Biochemist: The target is a TIGR03089 family protein from Micrococcaceae. What is its site like?

Structural biologist: It offers an exposed strand, with helices and loops alongside. Structures and outcomes here are computed, with each effect inferred by comparing predicted interfaces, and nothing is measured.

Biochemist: The target sequence is MSTDTNSLSPVEALLSPYRHSTHPWLTWYSLSGERVELSGRVFDNWVAKSANLLDEEFDLAPGDVVGIDMSGHWKSAALALACWHLGAELHCVAPGENPGNVDLFITASPQTLNVDGSVEVLVVPLPSLSMSFDGELPVGATDYASEVRSYADSYFPSPIDTTAVALRHESKMLSFVDLFTQGQSPTGTTLVTTAWPLERLLPAFIGLWSKGTSVVLVEEGVAITEGMLQGERVINTLDQKS

Our first template, the design to beat, is this 65-residue minibinder: VIIRRIDDGDDDWWVPEIGRVEPDDDDDDDDIIRVTVFVLWKNDNGEIDYMIVRPKMPASELDKL

The two are predicted to dock like this:
């Protein structure tokens, strides 16, 4: 069983030591040429706003299931931790795949949406400066970019059952205790690409962040140059086939 | 550097504009620039938080930020 101090809320335990840090926590490079840097303070802010949105708009609660078809992205990272703040299970699926029985579906690709009409939908515009989704929003769907800004930037989690499922992909699942228990992770700023699927990226992020390691997330297809590695002070690079 | 205010209807959310525009050093297109954008907002404690976004874009599209 997890210790009481470390298991009151695993996301809170992960984020709170860095909540006031202005040092990089997550740096994002996109194929469109964006570089986005989030400090521990700012990343925590996005997680809190996202958790408040999920709580207030969708009544997301422990044991609820959230389907997600996004690749790695700074927004998908924040939303994943927000779901876990609320004690929900995250079910990663491929775009266009029917997620089965879910309470909420989070997508950046609403044009490929394949869910029952009763499933709530949260649409995530990917451009970091976007104020709203640029395109036709499915009827009844919520636009993350336009809605998240109005939510409080502090979230006060309730204790959760850490034996519950936190992350699912196909037949594989990890409980909260599996996901948030520290294993061996590299120290020093670590680069990984979105060639890693989200269900593999998220446990890696948690392992790295639990050691105080900054993550550089690079969209697949972006050139990883010596200038990038030096400028970001990258110490380690995770290889999908290692 | 361009500072962009995210206006959510709360009078306490604003971003003063500070711009720095640099040519892209790669060989793709002479009209492509890299812009540094500070996105700021006022947090629940009344302090200013920010994030830094550095897009590449055609110079002709700068007004769209």
């Amino acid at each position: 069983m997890s210790t009481d101090t470390n298991s009151l809320s695993p996301v809170e335990a992960l984020l709170s030591p860095y909540r006031h840090s202005t040092h990089p926590w997550l740096t994002w490079y996109s194929l469109s040429g964006e570089r986005v840097e989030l400090s521990g303070r700012v990343f925590d802010n996005w997680v809190a706003k996202s958790a408040n949105l999920l709580d207030e708009e969708f009544d997301l609660a422990p044991g609820d299931v959230v389907g997600i078809d996004m690749s790695g992205h700074w927004k998908s990272a924040a939303l994943a931790l927000a779901c876990w703040h609320l004690g929900a299970e995250l079910h990663c699926v491929a775009p266009g795949e029917n997620p089965g029985n879910v309470d909420l579906f989070i997508t950046a690709s609403p044009q490929t949406l394949n869910v029952d009409g009763s499933v709530e939908v949260l649409v995530v515009p990917l451009p970091s400066l976007s104020m709203s989704f640029d395109g036709e929003l499915p009827v009844g769907a919520t636009d993350y970019a336009s809605e998240v800004r109005s939510y409080a930037d502090s979230y006060f989690p309730s204790p959760i059952d850490t034996t519950a499922v936190a992350l699912r992909h196909e037949s594989k699942m990890l409980s909260f205790v599996d996901l948030f228990t520290q294993g061996q992770s590299p120290t020093g700023t670590t680069l990984v690409t979105t060639a890693w699927p989200l269900e593999r990226l998220l446990p890696a992020f948690i392992g790295l962040w639990s050691k105080g390691t900054s993550v550089v997330l690079v969209e697949e297809g972006v050139a990883i140059t010596e200038g990038m590695l030096q400028g970001e002070r990258v110490i380690n690079t995770l290889d999908q086939k290692s | 550097v361009i500072i962009r205010r995210i206006d959510d209807g709360d009078d306490d959310w604003w971003v003063p504009e500070i711009g720095r525009v640099e040519p892209d050093d790669d060989d793709d297109d002479d009209d492509i620039i890299r812009v540094t954008v500070f996105v700021l907002w006022k947090n629940d404690n009344g302090e200013i938080d920010y994030m830094i976004v550095r897009p590449k874009m055609p110079a002709s599209e700068l007004d769209k930020l």

How do they meet?

Structural biologist: The backbone of binder I52 and R54 pairs with target E37 and R35. Binder M51 rests against target W46 and W74, while binder E47 and D49 form salt bridges with target R41.

Biochemist: Are D to A at position 8, D to Q at position 44 and K to R at position 56 likely to make the binder stickier?

Structural biologist: No, likely unchanged. Binder A8 loses contact with target R149, while R56 settles against target G33. Binder Q44 avoids repelling target D153 and keeps its own backbone hydrogen bond there, but loses the bond to that residue's backbone. These effects may cancel.

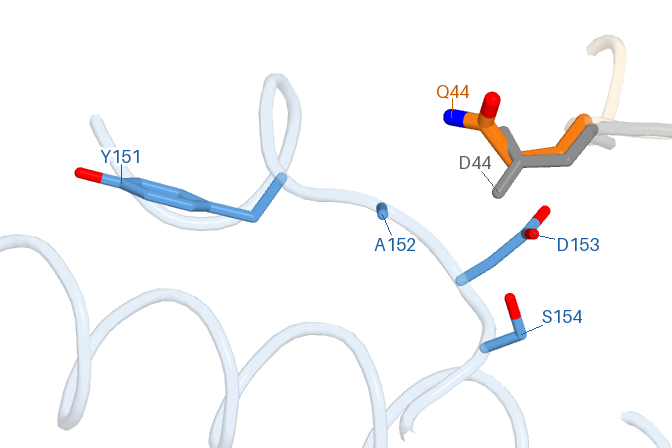
D to Q at position 44 near target A152 and D153, with the old side chain gray, the new one orange and target residues blue. Only one of the repeated predictions is pictured each time, with dashes for its possible hydrogen bonds; the text follows the consensus of the predictions, so the two can differ.

Biochemist: How would R to Y at position 34 with K to S at position 56 fare?

Structural biologist: Likely worse than the template. Both original side chains only graze the target around G33. The candidate cannot be placed reliably, and such faint contacts don't explain why.

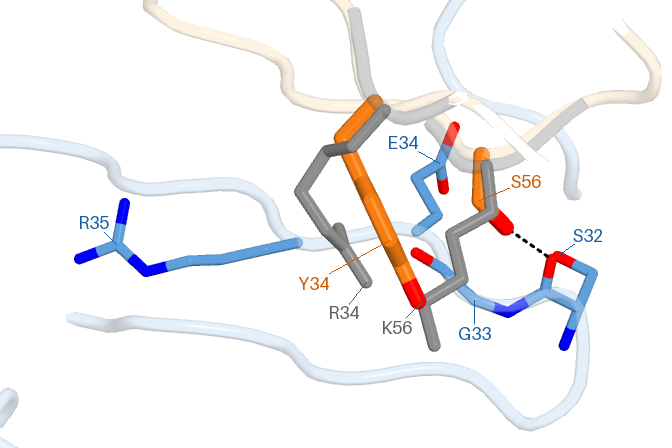
R to Y at position 34 and K to S at position 56, near target S32 and G33.

Biochemist: With I to V at position 52 and R to Y at position 54, is binding more or less avid?

Structural biologist: Less avid, by prediction. Both positions pair with the target strand, and now no dependable arrangement emerges. Side chains might influence that backbone pairing, but neither replacement can be singled out.

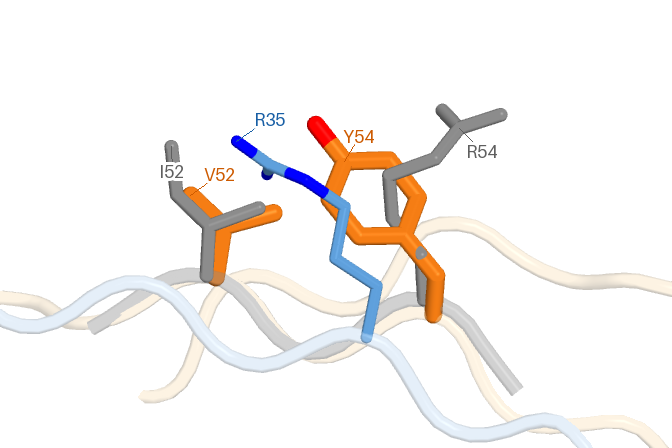
I to V at position 52 and R to Y at position 54, with target R35.

Biochemist: Do I to F at position 6 and K to H at position 56 make it stickier?

Structural biologist: No, likely less sticky. Binder I6 lies against target M131 and R149, where a rigid ring may fit poorly. The candidate's placement is uncertain, though, and H56 could also be responsible.

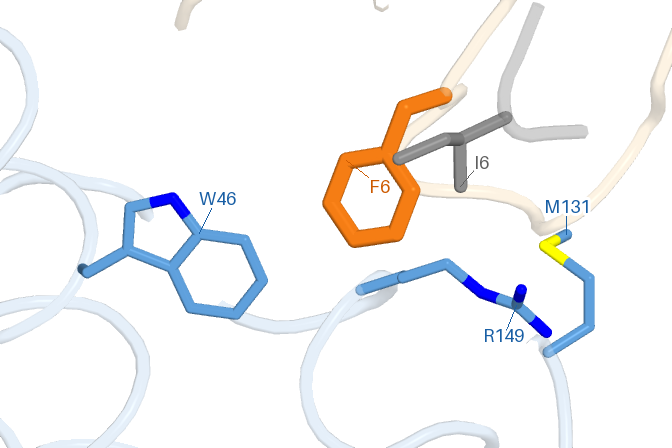
I to F at position 6, near target M131 and R149.

Biochemist: How would D to S at position 49, M to Y at position 51 and V to M at position 53 compare?

Structural biologist: Likely worse than the template, with no trustworthy complex. Serine cannot keep the salt bridge to target R41. The other replacements enlarge side chains nestled against target W46 and W74, and V36 and L129, respectively, possibly crowding them.

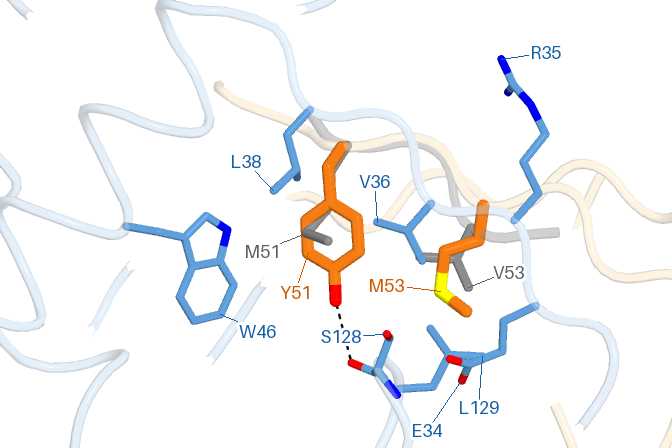
M to Y at position 51 and V to M at position 53, near target V36, W46 and L129.

Biochemist: Is binding more or less avid with P to N at position 16 and R to I at position 54?

Structural biologist: Far more avid, as modelled, so this becomes the template. Binder I54 keeps the backbone bond to target R35 and now also leans against that residue. Isoleucine suits strands, and losing proline may relax another binder strand, although N16 only brushes target L129. Binder W14 gains contact with target W46 and R149, and binder P55 with target L129. The replacements share the credit.

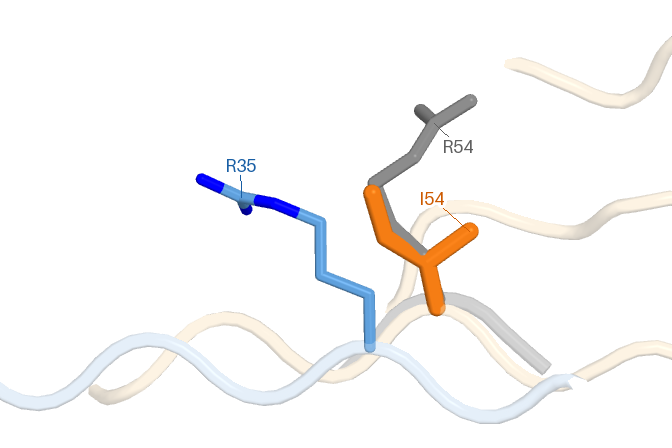
R to I at position 54, beside target R35.

Biochemist: Would D to S at position 8, D to E at position 44 and I to M at position 52 make it stickier?

Structural biologist: No, likely far less sticky, and the docking is unresolved. Binder D8 hardly reaches the target, but D44 hydrogen-bonds with target D153 and I52 pairs with target E37. A longer acid or a weaker strand former could disturb those bonds.

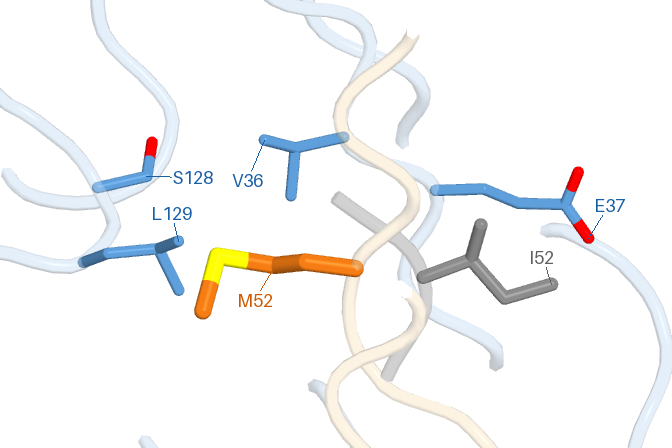
I to M at position 52, near target V36 and E37.

Biochemist: How would W to F at position 14, V to L at position 53 and K to R at position 56 fare?

Structural biologist: Likely far worse than the template, with no convincing fit. R56 appeared earlier without net harm, so suspicion leans toward the others. Binder W14 touches target W46 and R149, and V53 sits among target V36, S128 and L129, where leucine's shape may be awkward.

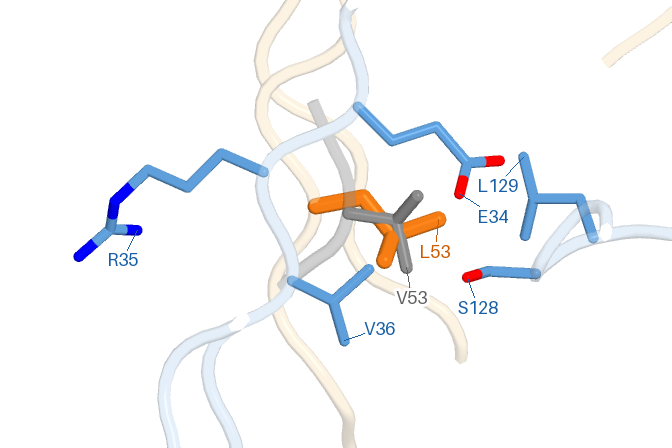
V to L at position 53, near target V36, S128 and L129.

Biochemist: Do W to Q at position 14, I to M at position 48 and M to H at position 51 raise or lower avidity?

Structural biologist: They are predicted to lower it sharply, leaving the binder's position unclear. Binder I48 merely skims target R41. The other replacements bring polar groups to a largely hydrophobic patch around target W46, which plausibly costs more.

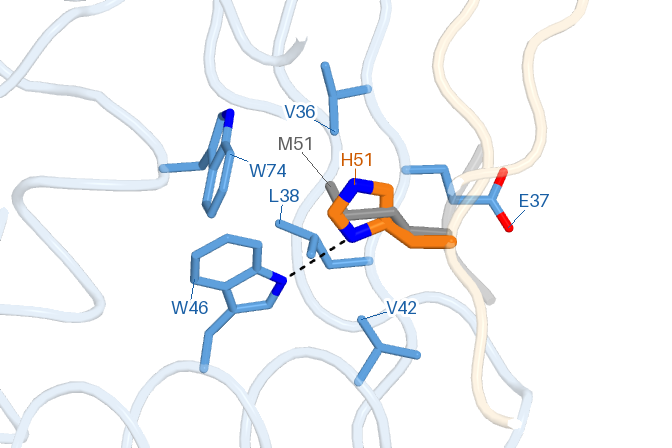
M to H at position 51, near target L38, W46 and W74.

Biochemist: Are V to M at position 1, D to K at position 12 and N to R at position 43 likely to make it stickier?

Structural biologist: Yes, likely stickier, and all carry into the new template. Binder M1 makes no lasting contact. Binder K12 newly hydrogen-bonds to the backbone of target S150 and Y151, and binder R43 lies more fully against target N45 and D153. These gains apparently outweigh the nearby positive charges of target K49 and R41. The hydrogen bond to target N45 also passes from binder D49 to W41.

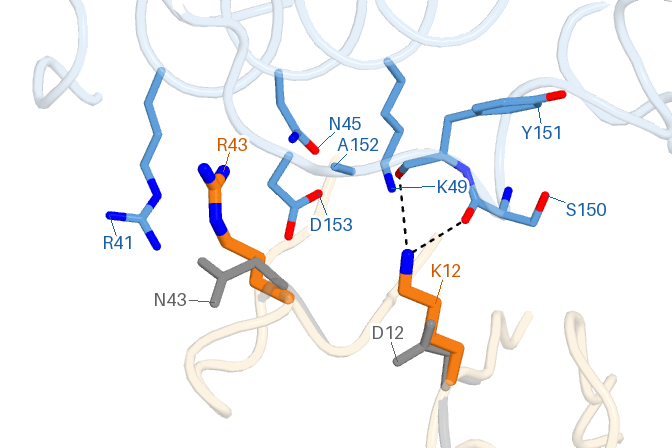
D to K at position 12 and N to R at position 43, near target N45, S150, Y151 and D153.

Biochemist: How would D to S at position 44, E to V at position 47 and M to Y at position 51 compare?

Structural biologist: Likely far worse than the template. Binder S44 still hydrogen-bonds to target D153, but V47 forfeits the salt bridge to target R41, and Y51 misses target W74. The binder shifts, and its W41 and R43 lose their interactions with target N45.

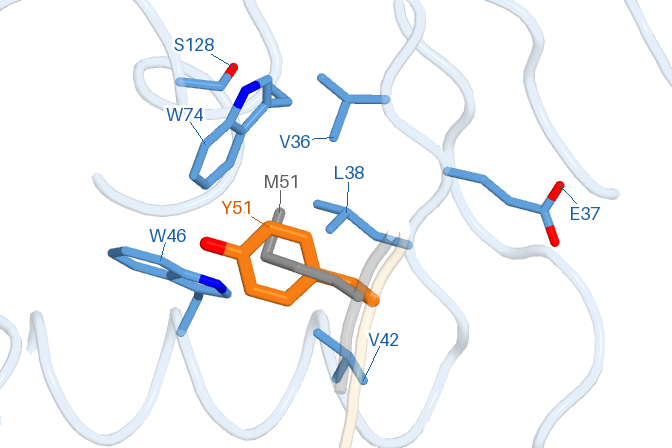
M to Y at position 51, near target L38, V42, W46 and W74.

Biochemist: Is binding more or less avid with R to L at position 34, D to S at position 44 and E to Q at position 47?

Structural biologist: Far less avid in the prediction, which finds no settled arrangement. Leucine cannot reproduce binder R34's hydrogen bond to the target G33 backbone, and glutamine lacks the charge to pair with target R41. Binder S44, beside target D153 in the previous candidate, may contribute too.

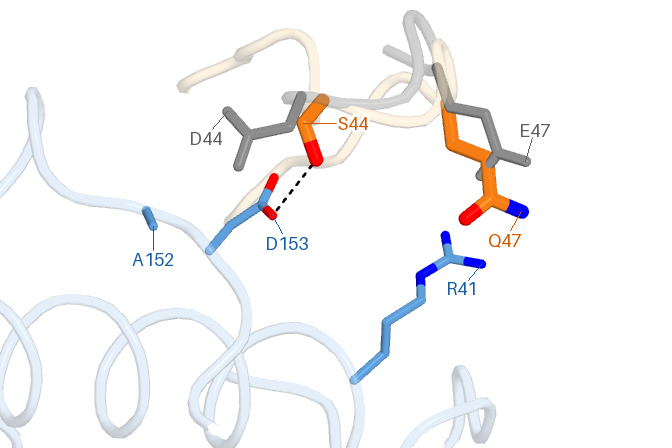
D to S at position 44 and E to Q at position 47, near target R41 and D153.

Biochemist: Would D to L at position 8, W to I at position 14 and E to V at position 17 make it stickier?

Structural biologist: Yes, likely stickier, so the template takes them all. Binder L8 reaches target R149, where aspartate had no stable contact. Binder I14 trades target W46 for M131 while keeping R149, and binder I6 regains target M131. V17 stays clear of the target. Aliphatic side chains seem to suit methionine and arginine's hydrocarbon stem.

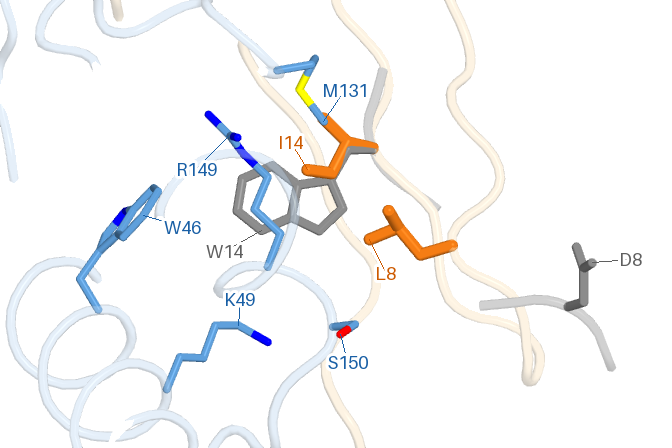
D to L at position 8 and W to I at position 14, near target W46, M131 and R149.

Biochemist: How would R to Q at position 34 with E to I at position 47 fare?

Structural biologist: Likely far worse than the template. The hydrogen bond to target G33 and binder E47's salt bridge to target R41 vanish. Binder W13 gains target W46 and R149, and binder L8 moves from target R149 to M131, but binder I6 loses target M131 and K12 its bond to target S150.

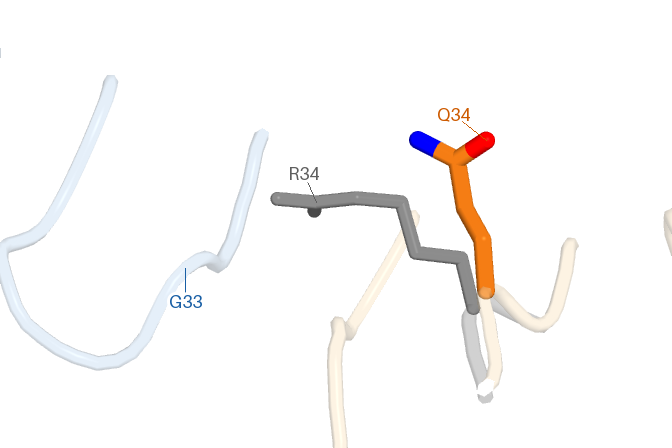
R to Q at position 34, beside target G33.

Biochemist: Do R to N at position 43, D to Y at position 44 and P to K at position 55 raise or lower avidity?

Structural biologist: A large drop is predicted. Binder N43 loses target N45, Y44 keeps only its backbone bond to target D153, and K55 just grazes target L129, where proline sat snugly. Binder R34 also releases target G33, so the loosening appears widespread.

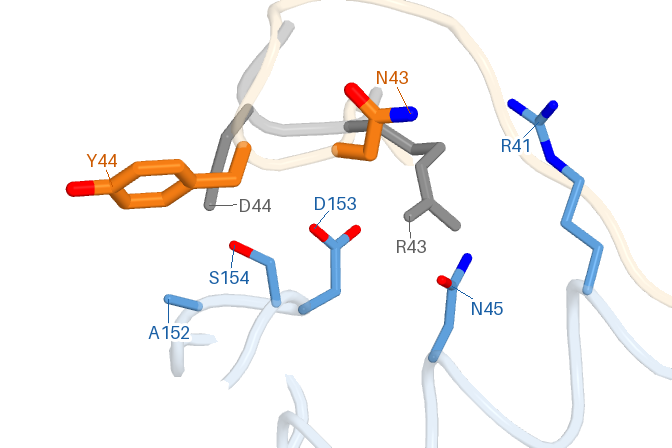
R to N at position 43 and D to Y at position 44, near target N45 and D153.

Biochemist: Which design is best overall?

Structural biologist: The current template, carrying M1, L8, K12, I14, N16, V17, R43 and I54. Its modelled interface is confident, and its predicted binding is far better than the start's.

Its sequence is MIIRRIDLGDDKWIVNVIGRVEPDDDDDDDDIIRVTVFVLWKRDNGEIDYMIVIPKMPASELDKL

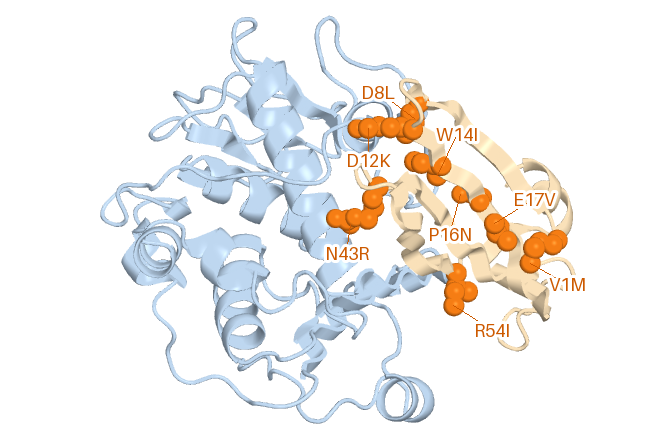
The final complex, with the target pale blue, the binder pale orange and side chains that differ from the start as orange spheres.

Biochemist: What does this target want from a binder?

Structural biologist: The predictions favor a strand pairing with target R35 and E37, with isoleucines at binder positions 52 and 54. Around it, they favor flexible, hydrophobic M51 against target W46 and W74, compact V53 and P55 against target L129, and aliphatic side chains at binder positions 6, 8 and 14 over target M131 and R149.

Among polar contacts, they favor binder acids at 47 and 49 facing target R41, binder R43 and D44 by target D153, and long hydrogen-bond donors at binder positions 12 and 34 reaching the backbone of target S150 and G33.

They argue against removing those acids, putting rings at binder position 51 or enlarging V53. Because replacements came in groups, each individual preference remains an inference.